# Swapping side chains on a nanobody against a UspA domain protein

The target was a UspA domain protein from Alicyclobacillus, a member of the universal stress protein family. The sequence used may represent one domain of it.

Target sequence: MKHIVWAVDGSDCAWRAGDFARDFLEKWPEARLTAVFVHVPAVPTSEWTAEYAVQMEREAEKLAGELRGEIERRFAAFGPRVAFRVEHGAPAERIVRAADELGADLIVLGSHGKSTVDRLLMGSVSTAVLHRAKQAVLVVR

The binder was a 113-residue nanobody, numbered here sequentially along its chain.

Starting design: EVQLVESGGGVVQPGGSLRLSCVASRIFSNLDIMAWYRQTPGNQRDWLATIFSDGGKNYADSVKGRFTVSRDNAKNTVYLQMNSLRPEDTALYYCRDLFRDYWGQGTLVTVSS

Here is the predicted structure of the unmutated complex.
């Protein structure tokens, strides 16, 4: 185990996936972790839509900052072995691309995102990652 | 503070070759996971190749067999050897410390007759 990519969006599933990632860092001392947050850019189509898009961008920046701070706190014991990255675009595509670029052995993510209320359902992102990735994928419920 | 500086770009004819260099200054005690990207106007940066600290390499399908990445740790330098260049390889080329997420400023490669 050399490198783990962990997809984060602030959901409870994603944090539980982070707990597994932390356990792997403990068990494989040479392993490194990159936490990836993917921001989907807003595309305005009207004045009302443009104002909404600006709000969404600002909220995404705030969430990314909160995730970075929380990850730094939760993973402080691992020091330079953990990095946080913001990507822009389609979530599944960017997660898989980051894993390919980094030469990851494992992708770890929650089964669903922040808006999903049923733990038995898989979200569109985790499903797409499973179908696209060349790496081992761990989906955490 | 980390600086990554690319060099070696220029104008070359189709079928030609260029060797790009990326020098890491000051802050790194050793090069880490390093990568090359390229960007055309109005598009996102495309990943080309990664070179790991142990010398392992990985390539995008679009450049496999034509581009070779290498490193010289004593010089804190990563290289991209580009062969059989085509007009579509015209782009601004960047190196990146992939794990720490630092970018260089880019070096321009133009492939034209």
């Amino acid at each position: 185990m050399k490198h783990i990519v962990w997809a984060v969006d602030g959901s409870d599933c994603a944090w539980r996936a982070g707990d597994f990632a932390r356990d792997f860092l403990e068990k494989w001392p040479e392993a490194r972790l990159t936490a990836v947050f993917v921001h989907v850019p807003a595309v305005p189509t009207s004045e009302w839509t443009a104002e909404y898009a600006v709000q969404m961008e600002r909220e995404a920046e705030k969430l990314a900052g909160e995730l970075r701070g929380e990850i730094e706190r939760r993973f402080a014991a691992f020091g330079p072995r953990v990095a946080f990255r913001v990507e822009h675009g389609a979530p599944a595509e960017r997660i898989v691309r980051a894993a390919d670029e980094l030469g990851a052995d494992l992708i770890v993510l929650g089964s669903h995102g922040k808006s999903t209320v049923d733990r038995l359902l898989m979200g569109s992102v985790s499903t797409a990652v499973l179908h696209r990735a060349k790496q081992a994928v761990l989906v955490v419920r | 503070e980390v600086q990554l500086v690319e060099s070696g770009g220029g104008v070359v004819q189709p079928g030609g070759s260029l060797r790009l260099s990326c020098v890491a200054s000051r802050i790194f005690s050793n090069l880490d996971i390093m990568a090359w990207y390229r960007q055309t106007p109005g598009n996102q940066r495309d990943w080309l190749a990664t070179i790991f600290s142990d010398g392992g390499k990985n390539y995008a399908d679009s450049v496999k067999g034509r581009f070779t990445v290498s490193r010289d740790n004593a010089k804190n330098t990563v290289y991209l050897q580009m062969n059989s260049l085509r007009p579509e390889d015209t782009a601004l080329y960047y190196c990146r410390d992939l794990f720490r997420d630092y970018w260089g400023q880019g070096t321009l490669v133009t492939v034209s007759s």

The site on the target spanned a helix bearing Arg94, Asp100, Glu101 and Leu102, strands bearing His3, Arg32, Thr34, Ala83 and Arg85, and the loop residues Lys2, Pro80, Arg81 and Gly103. The nanobody met it with its three CDR loops and with framework residues Tyr37, Gln44 and Trp47.

All structures and effects on binding were computed, not measured. Each trial altered the working design, meaning the best one so far, and was compared with it.

## Trial 1: F99M

Bearing the F99M swap in CDR3, the binder was predicted to bind more strongly. Phe99 had lain against the target's His3, Arg32 and the stretch from Pro80 to Ala83. Met99 kept only His3, Arg32 and Ala83, and the binder's Ile33 lost touch with Arg32. The shrinking footprint did not explain the gain, though a flexible, nonpolar chain may have fitted more comfortably than a rigid ring. F99M entered the working design.

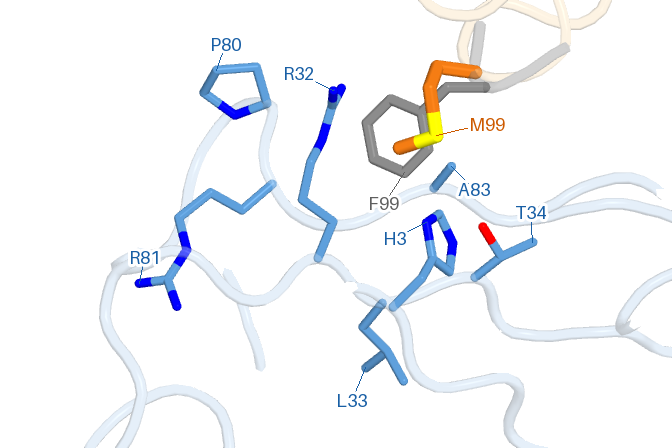
F99M near the target's His3, Arg32 and Ala83, with the old side chain gray, the new one orange and target residues blue. Throughout, dashed lines are the polar contacts of just the one model drawn; the text follows the consensus of the predictions, so the two can differ.

## Trial 2: N58I

After N58I in CDR2, the binder was expected to hold the target far more loosely. Asn58 had hydrogen-bonded to the backbone of the target's Asp100, which an isoleucine side chain cannot do. The variant had no reliable pose, so it was unclear whether the missing bond or the branched shape mattered more. Asn58 stayed.

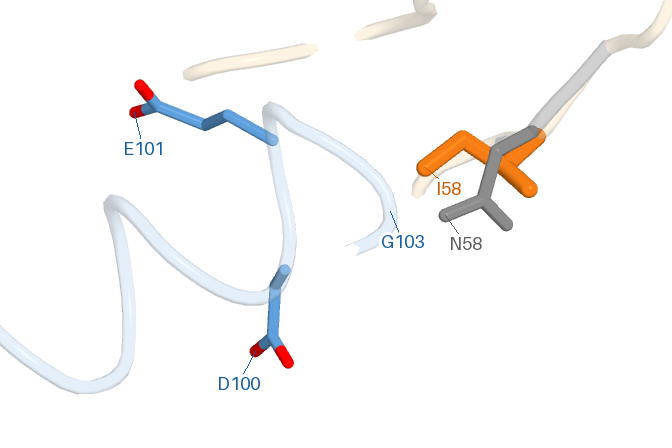
N58I laid onto the earlier pose, near the target's Asp100, Glu101 and Gly103.

## Trial 3: F52M

The CDR2 swap F52M left predicted affinity about the same. Phe52 had rested on the target's Leu102 and Gly103, whereas Met52 only grazed them. The ring's packing apparently contributed little, and the swap was not adopted.

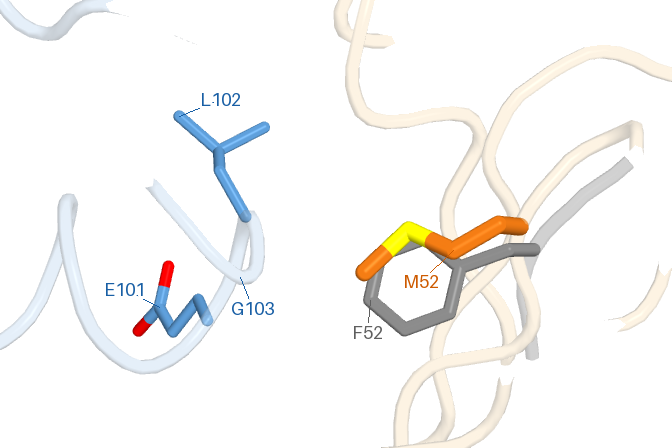
F52M beside the target's Glu101, Leu102 and Gly103.

## Trial 4: M99D

The result of M99D was much poorer predicted binding. Met99 had nestled against the target's His3, Arg32 and Ala83, but with aspartate the complex could not be modelled with confidence. A nearby arginine does not guarantee a salt bridge, and a short, charged side chain was probably a poor substitute for nonpolar packing. Met99 was retained.

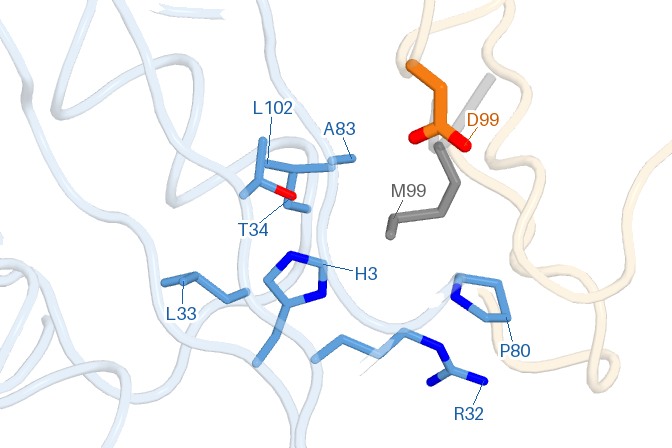
M99D among the target's His3, Arg32, Thr34 and Ala83.

## Trial 5: D32G and F52P

Together, D32G and F52P likely made binding far worse. The binder's Asp32, in CDR1, had formed a salt bridge with the target's Arg32, and Phe52 had covered Leu102 and Gly103. No dependable pose emerged. Glycine removes the charge and loosens a backbone, while proline restricts one, so either could have been responsible. Both were dropped.

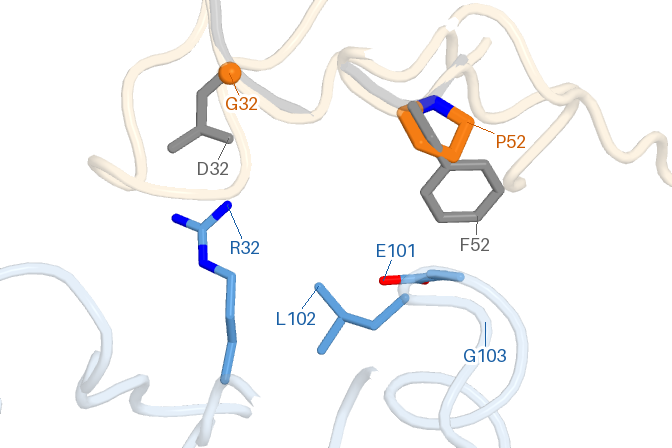
D32G and F52P laid onto the earlier pose, with the target's Arg32, Leu102 and Gly103.

## Trial 6: F52R

Carrying F52R, the binder was predicted to bind more strongly. Like methionine before it, Arg52 merely brushed the target's Leu102 and Gly103, where the phenylalanine had packed. These contacts did not account for the improvement, although a long polar side chain may have suited a partly exposed position. F52R joined F99M in the working design.

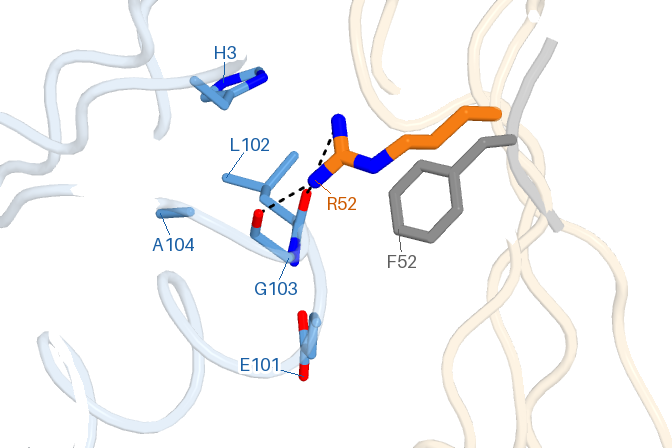
F52R near the target's His3, Leu102 and Gly103.

## Trial 7: D32T

After D32T, the modelled hold on the target was looser. The salt bridge to the target's Arg32 disappeared, and Thr32 found no lasting partner. Its CDR1 neighbors stepped in, with Asn30 making a backbone hydrogen bond to Arg32 and Leu31 leaning on Arg32 and Pro80. They apparently did not make up for the charge pair, and Asp32 stayed.

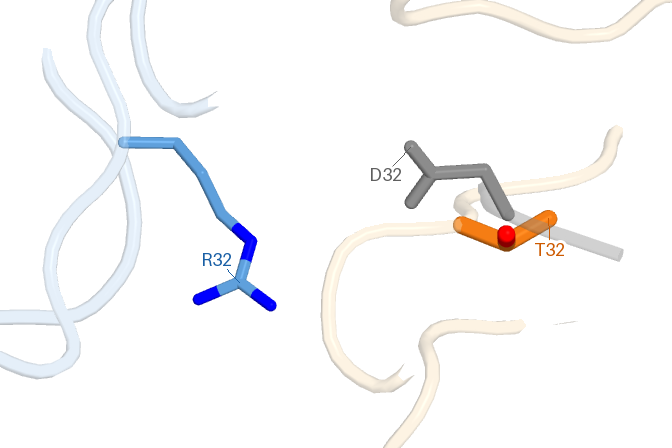
D32T opposite the target's Arg32.

## Trial 8: M99I

The M99I variant showed a loss of predicted affinity. In place of methionine's packing on the target's His3, Arg32 and Ala83, Ile99 made only glancing contact with Arg32, Thr34, Ala83 and Leu102. The binder's Gln44 also lost its hydrogen bond to Arg94. Isoleucine is nonpolar but shorter and branched near the backbone, which suggested that reach and shape mattered too. The swap was discarded.

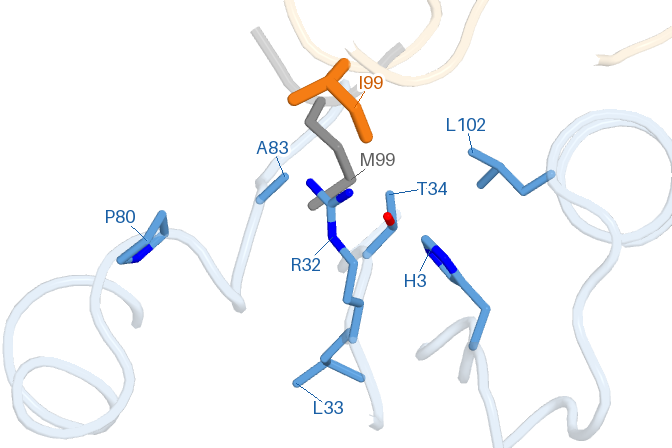
M99I among the target's Arg32, Thr34, Ala83 and Leu102.

## Trial 9: L98E

The CDR3 swap L98E gave much poorer computed binding. Leu98 had packed against the target's Leu102. Glu98 preserved that contact and formed a salt bridge with Arg85, while the binder's Met99 picked up Arg81. However, the new carboxylate also sat close to the target's Glu101. Repulsion, together with the cost of stripping water from a charge, probably outweighed the bridge. Leu98 remained.

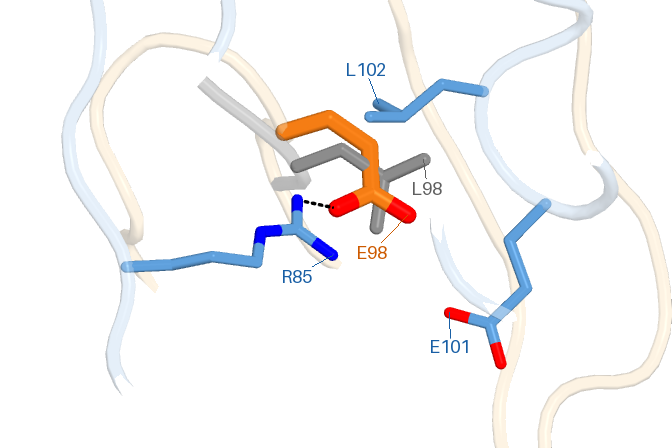
L98E with the target's Arg85, Glu101 and Leu102.

## Trial 10: L98R

L98R, which supplied the opposite charge, also likely made binding far worse. Arg98 still touched the target's Leu102, packed on Glu101, formed salt bridges with Glu87 and Glu101, and made a backbone hydrogen bond to Arg85. Yet the pose shifted, and the binder lost both Gln44's bond to Arg94 and Met99's packing on Arg32. Accommodating the long side chain seemed to cost more than its charge pairs returned, and it was not kept.

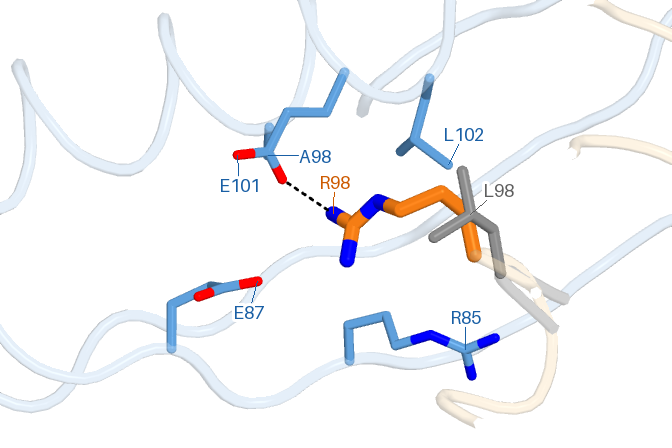
L98R with the target's Arg85, Glu87, Glu101 and Leu102.

## Trial 11: L98W

With L98W, the binder was predicted to bind less strongly, though the drop was smaller than with either charge. Trp98 spread beyond the target's Leu102 onto Thr34, Arg85, Ala98 and Glu101, hydrogen-bonding to Glu101 and, through the backbone, to Arg85. The binder's Ile33, Trp47 and Thr50 gained packing on the helix as well. But Gln44 again left Arg94, and Met99 left Arg32. A compact, uncharged residue appeared to fit best, so Leu98 stayed.

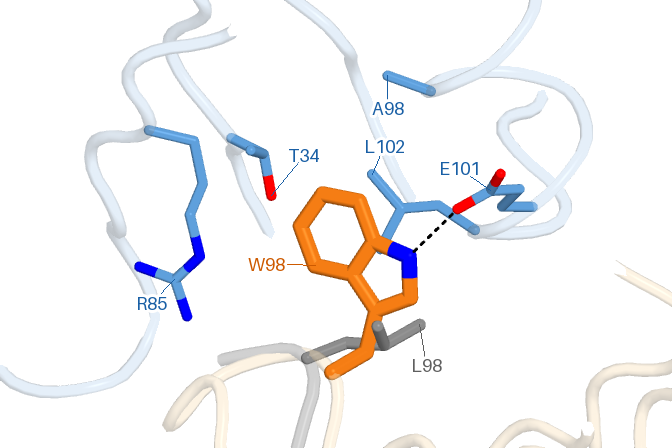
L98W with the target's Thr34, Arg85, Ala98, Glu101 and Leu102.

## Trial 12: R52I and R96P

After R52I and R96P, the binder was expected to hold on far more loosely. Arg52 had skimmed the target's Leu102 and Gly103, and Arg96, at the base of CDR3, had sat near the like-charged Arg85. The variant yielded no trustworthy pose. Proline may have distorted CDR3, or isoleucine may have suited CDR2 poorly, but the two effects could not be separated. Neither swap was kept.

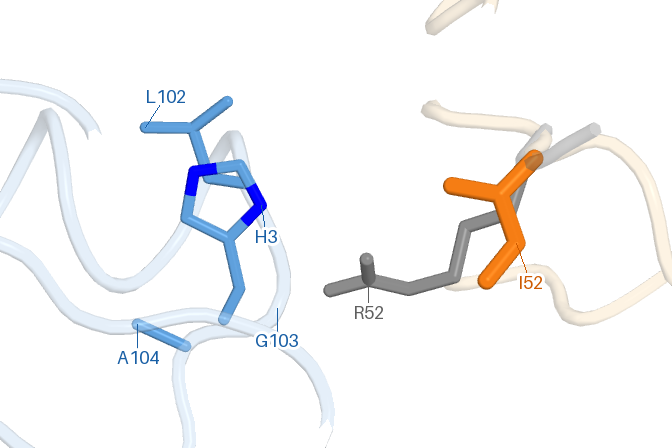
R52I laid onto the earlier pose, near the target's His3, Leu102 and Gly103.

## Trial 13: M99N

The M99N variant suffered a large loss of predicted affinity. Asn99 gave up methionine's packing and scarcely reached the target's Pro80 and Ala83. The binder's Asp32 lost its salt bridge with Arg32, while Leu31 gained a backbone hydrogen bond to that arginine and packed on it and Pro80. Even without a charge, a short polar residue seemed unable to fill methionine's role. Met99 was retained.

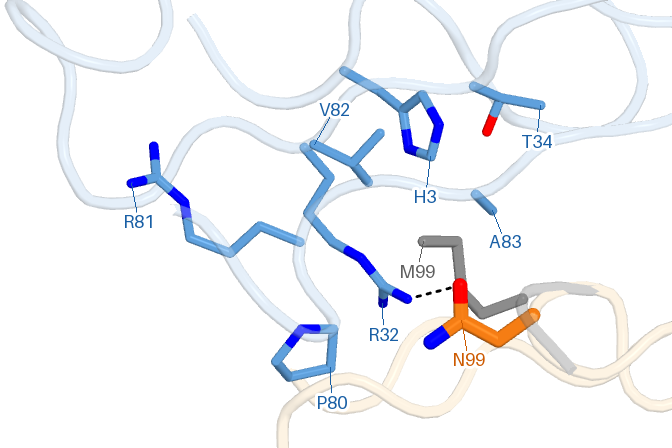
M99N near the target's Arg32, Pro80 and Ala83.

## Trial 14: R52Q and R96Q

The combination of R52Q and R96Q gave poorer predicted binding. Gln52 replaced arginine's light touch with a hydrogen bond to the backbone of the target's Leu102. Gln96 removed the like-charge pairing with Arg85 but made no stable contact, and the binder's Met99 gained packing on Arg81. These changes looked favorable and did not explain the loss, which could not be assigned to either swap. Both arginines stayed.

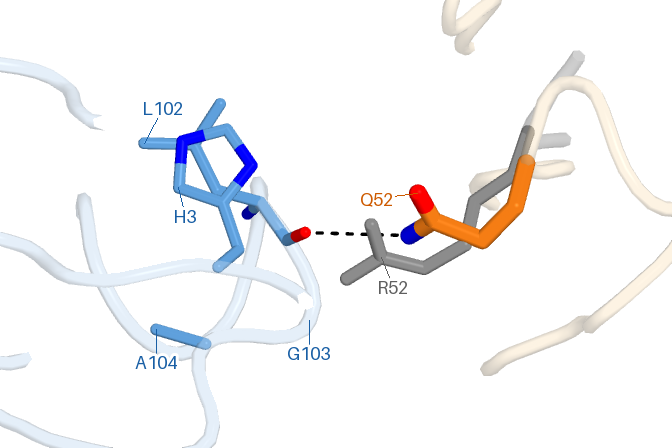
R52Q near the target's His3, Leu102 and Gly103.

## Trial 15: M99K

M99K likely made binding far worse. Lys99 hydrogen-bonded to the backbone of the target's Pro80, but it lost methionine's packing and brought a positive charge close to Arg32. Lysine is also long and unbranched, so the result suggested that this position needed a nonpolar tip as well as reach. The swap was discarded.

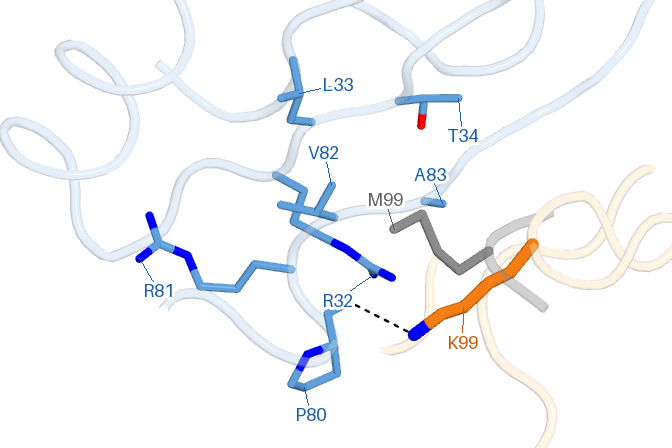
M99K near the target's Arg32, Pro80 and Ala83.

## Trial 16: G56S and N58Y

Bearing G56S and N58Y in CDR2, the binder was predicted to bind more strongly. Gly56 had lacked a regular partner, whereas Ser56 hydrogen-bonded to the target's Lys2. Tyr58 traded asparagine's bond to the Asp100 backbone for packing on Gly103, where the absence of a side chain leaves room for a ring. The binder's Arg52 now packed on His3 and hydrogen-bonded to it and to the Lys2 backbone.

Neither swap could be credited alone. The Asp100 bond was evidently dispensable here, so its loss was probably not the whole explanation for N58I. Both swaps entered the working design.

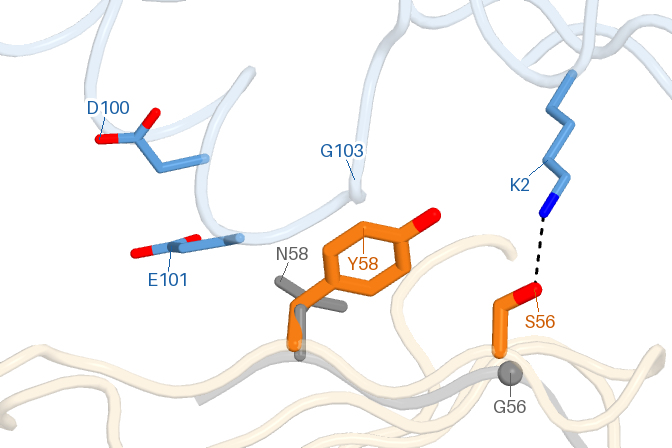
G56S and N58Y with the target's Lys2, Asp100 and Gly103.

## Trial 17: N30D

After N30D in CDR1, the modelled hold was about as tight as the working design's. Neither Asn30 nor Asp30 engaged the target consistently, so the new charge probably had nothing to act on. The binder's Arg52 added packing on Lys2 without evident benefit. The swap was not adopted.

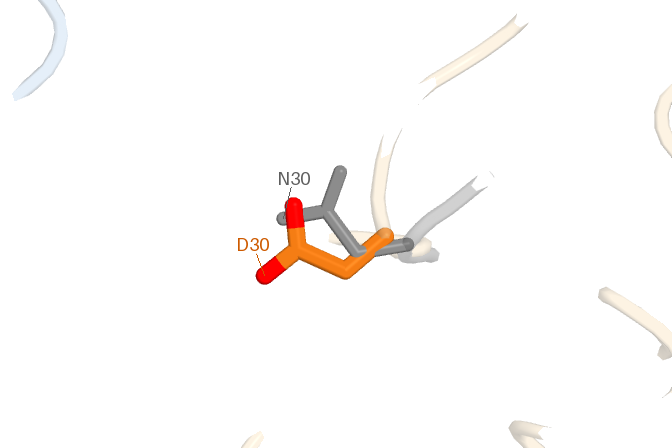
N30D, with no target residue close enough to be drawn.

## Trial 18: N30D and K57T

Pairing N30D with the CDR2 swap K57T left predicted affinity essentially unchanged. Neither position made persistent contact with the target before or after, which may explain their tolerance. The binder's Leu98 lost a backbone hydrogen bond to Arg85 at no clear cost. The working design stood.

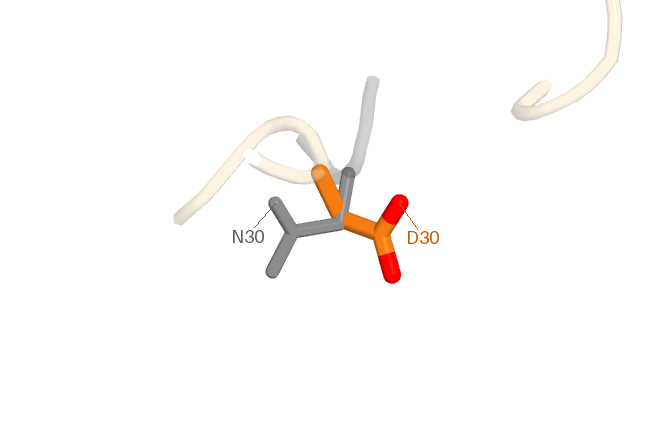
N30D in the double variant, with no target residue near enough to show.

## The resulting design

The best design overall came from trial 16 and carried F52R, G56S, N58Y and F99M. It was predicted to bind far better than the starting nanobody, and its interface was modelled with confidence.

Final design: EVQLVESGGGVVQPGGSLRLSCVASRIFSNLDIMAWYRQTPGNQRDWLATIRSDGSKYYADSVKGRFTVSRDNAKNTVYLQMNSLRPEDTALYYCRDLMRDYWGQGTLVTVSS

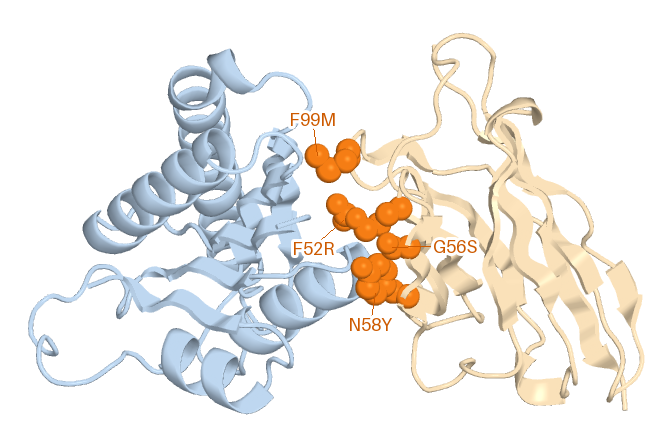
The whole final complex, with the target pale blue, the binder pale orange and the side chains that differ from the start as orange spheres.

## What this target wants from a binder

In CDR3, the predictions favored a flexible, nonpolar methionine at position 99 against the target's Arg32 and Ala83, and a compact leucine at position 98 against Leu102. In CDR1, they favored an acidic residue at position 32 to pair with the target's Arg32.

In CDR2, the preferred arrangement was a polar network around the target's Lys2 and His3, formed by Arg52, Ser56 and the salt-bridging Asp54, with aromatic Tyr58 over Gly103. The binder's Tyr37, Trp47 and Thr50 held the target's Glu101, and Gln44 bonded to Arg94, although these positions and Asp54 were never varied.

The predictions argued against charge or extra bulk at position 98, against charged, polar, branched or aromatic replacements for Met99, and against isoleucine at 58. Proline at 52 or 96 appeared only in double swaps, both of which fared badly. Above all, they disfavored gaining local contacts at the expense of existing ones, such as those to the target's Arg32 and Arg94.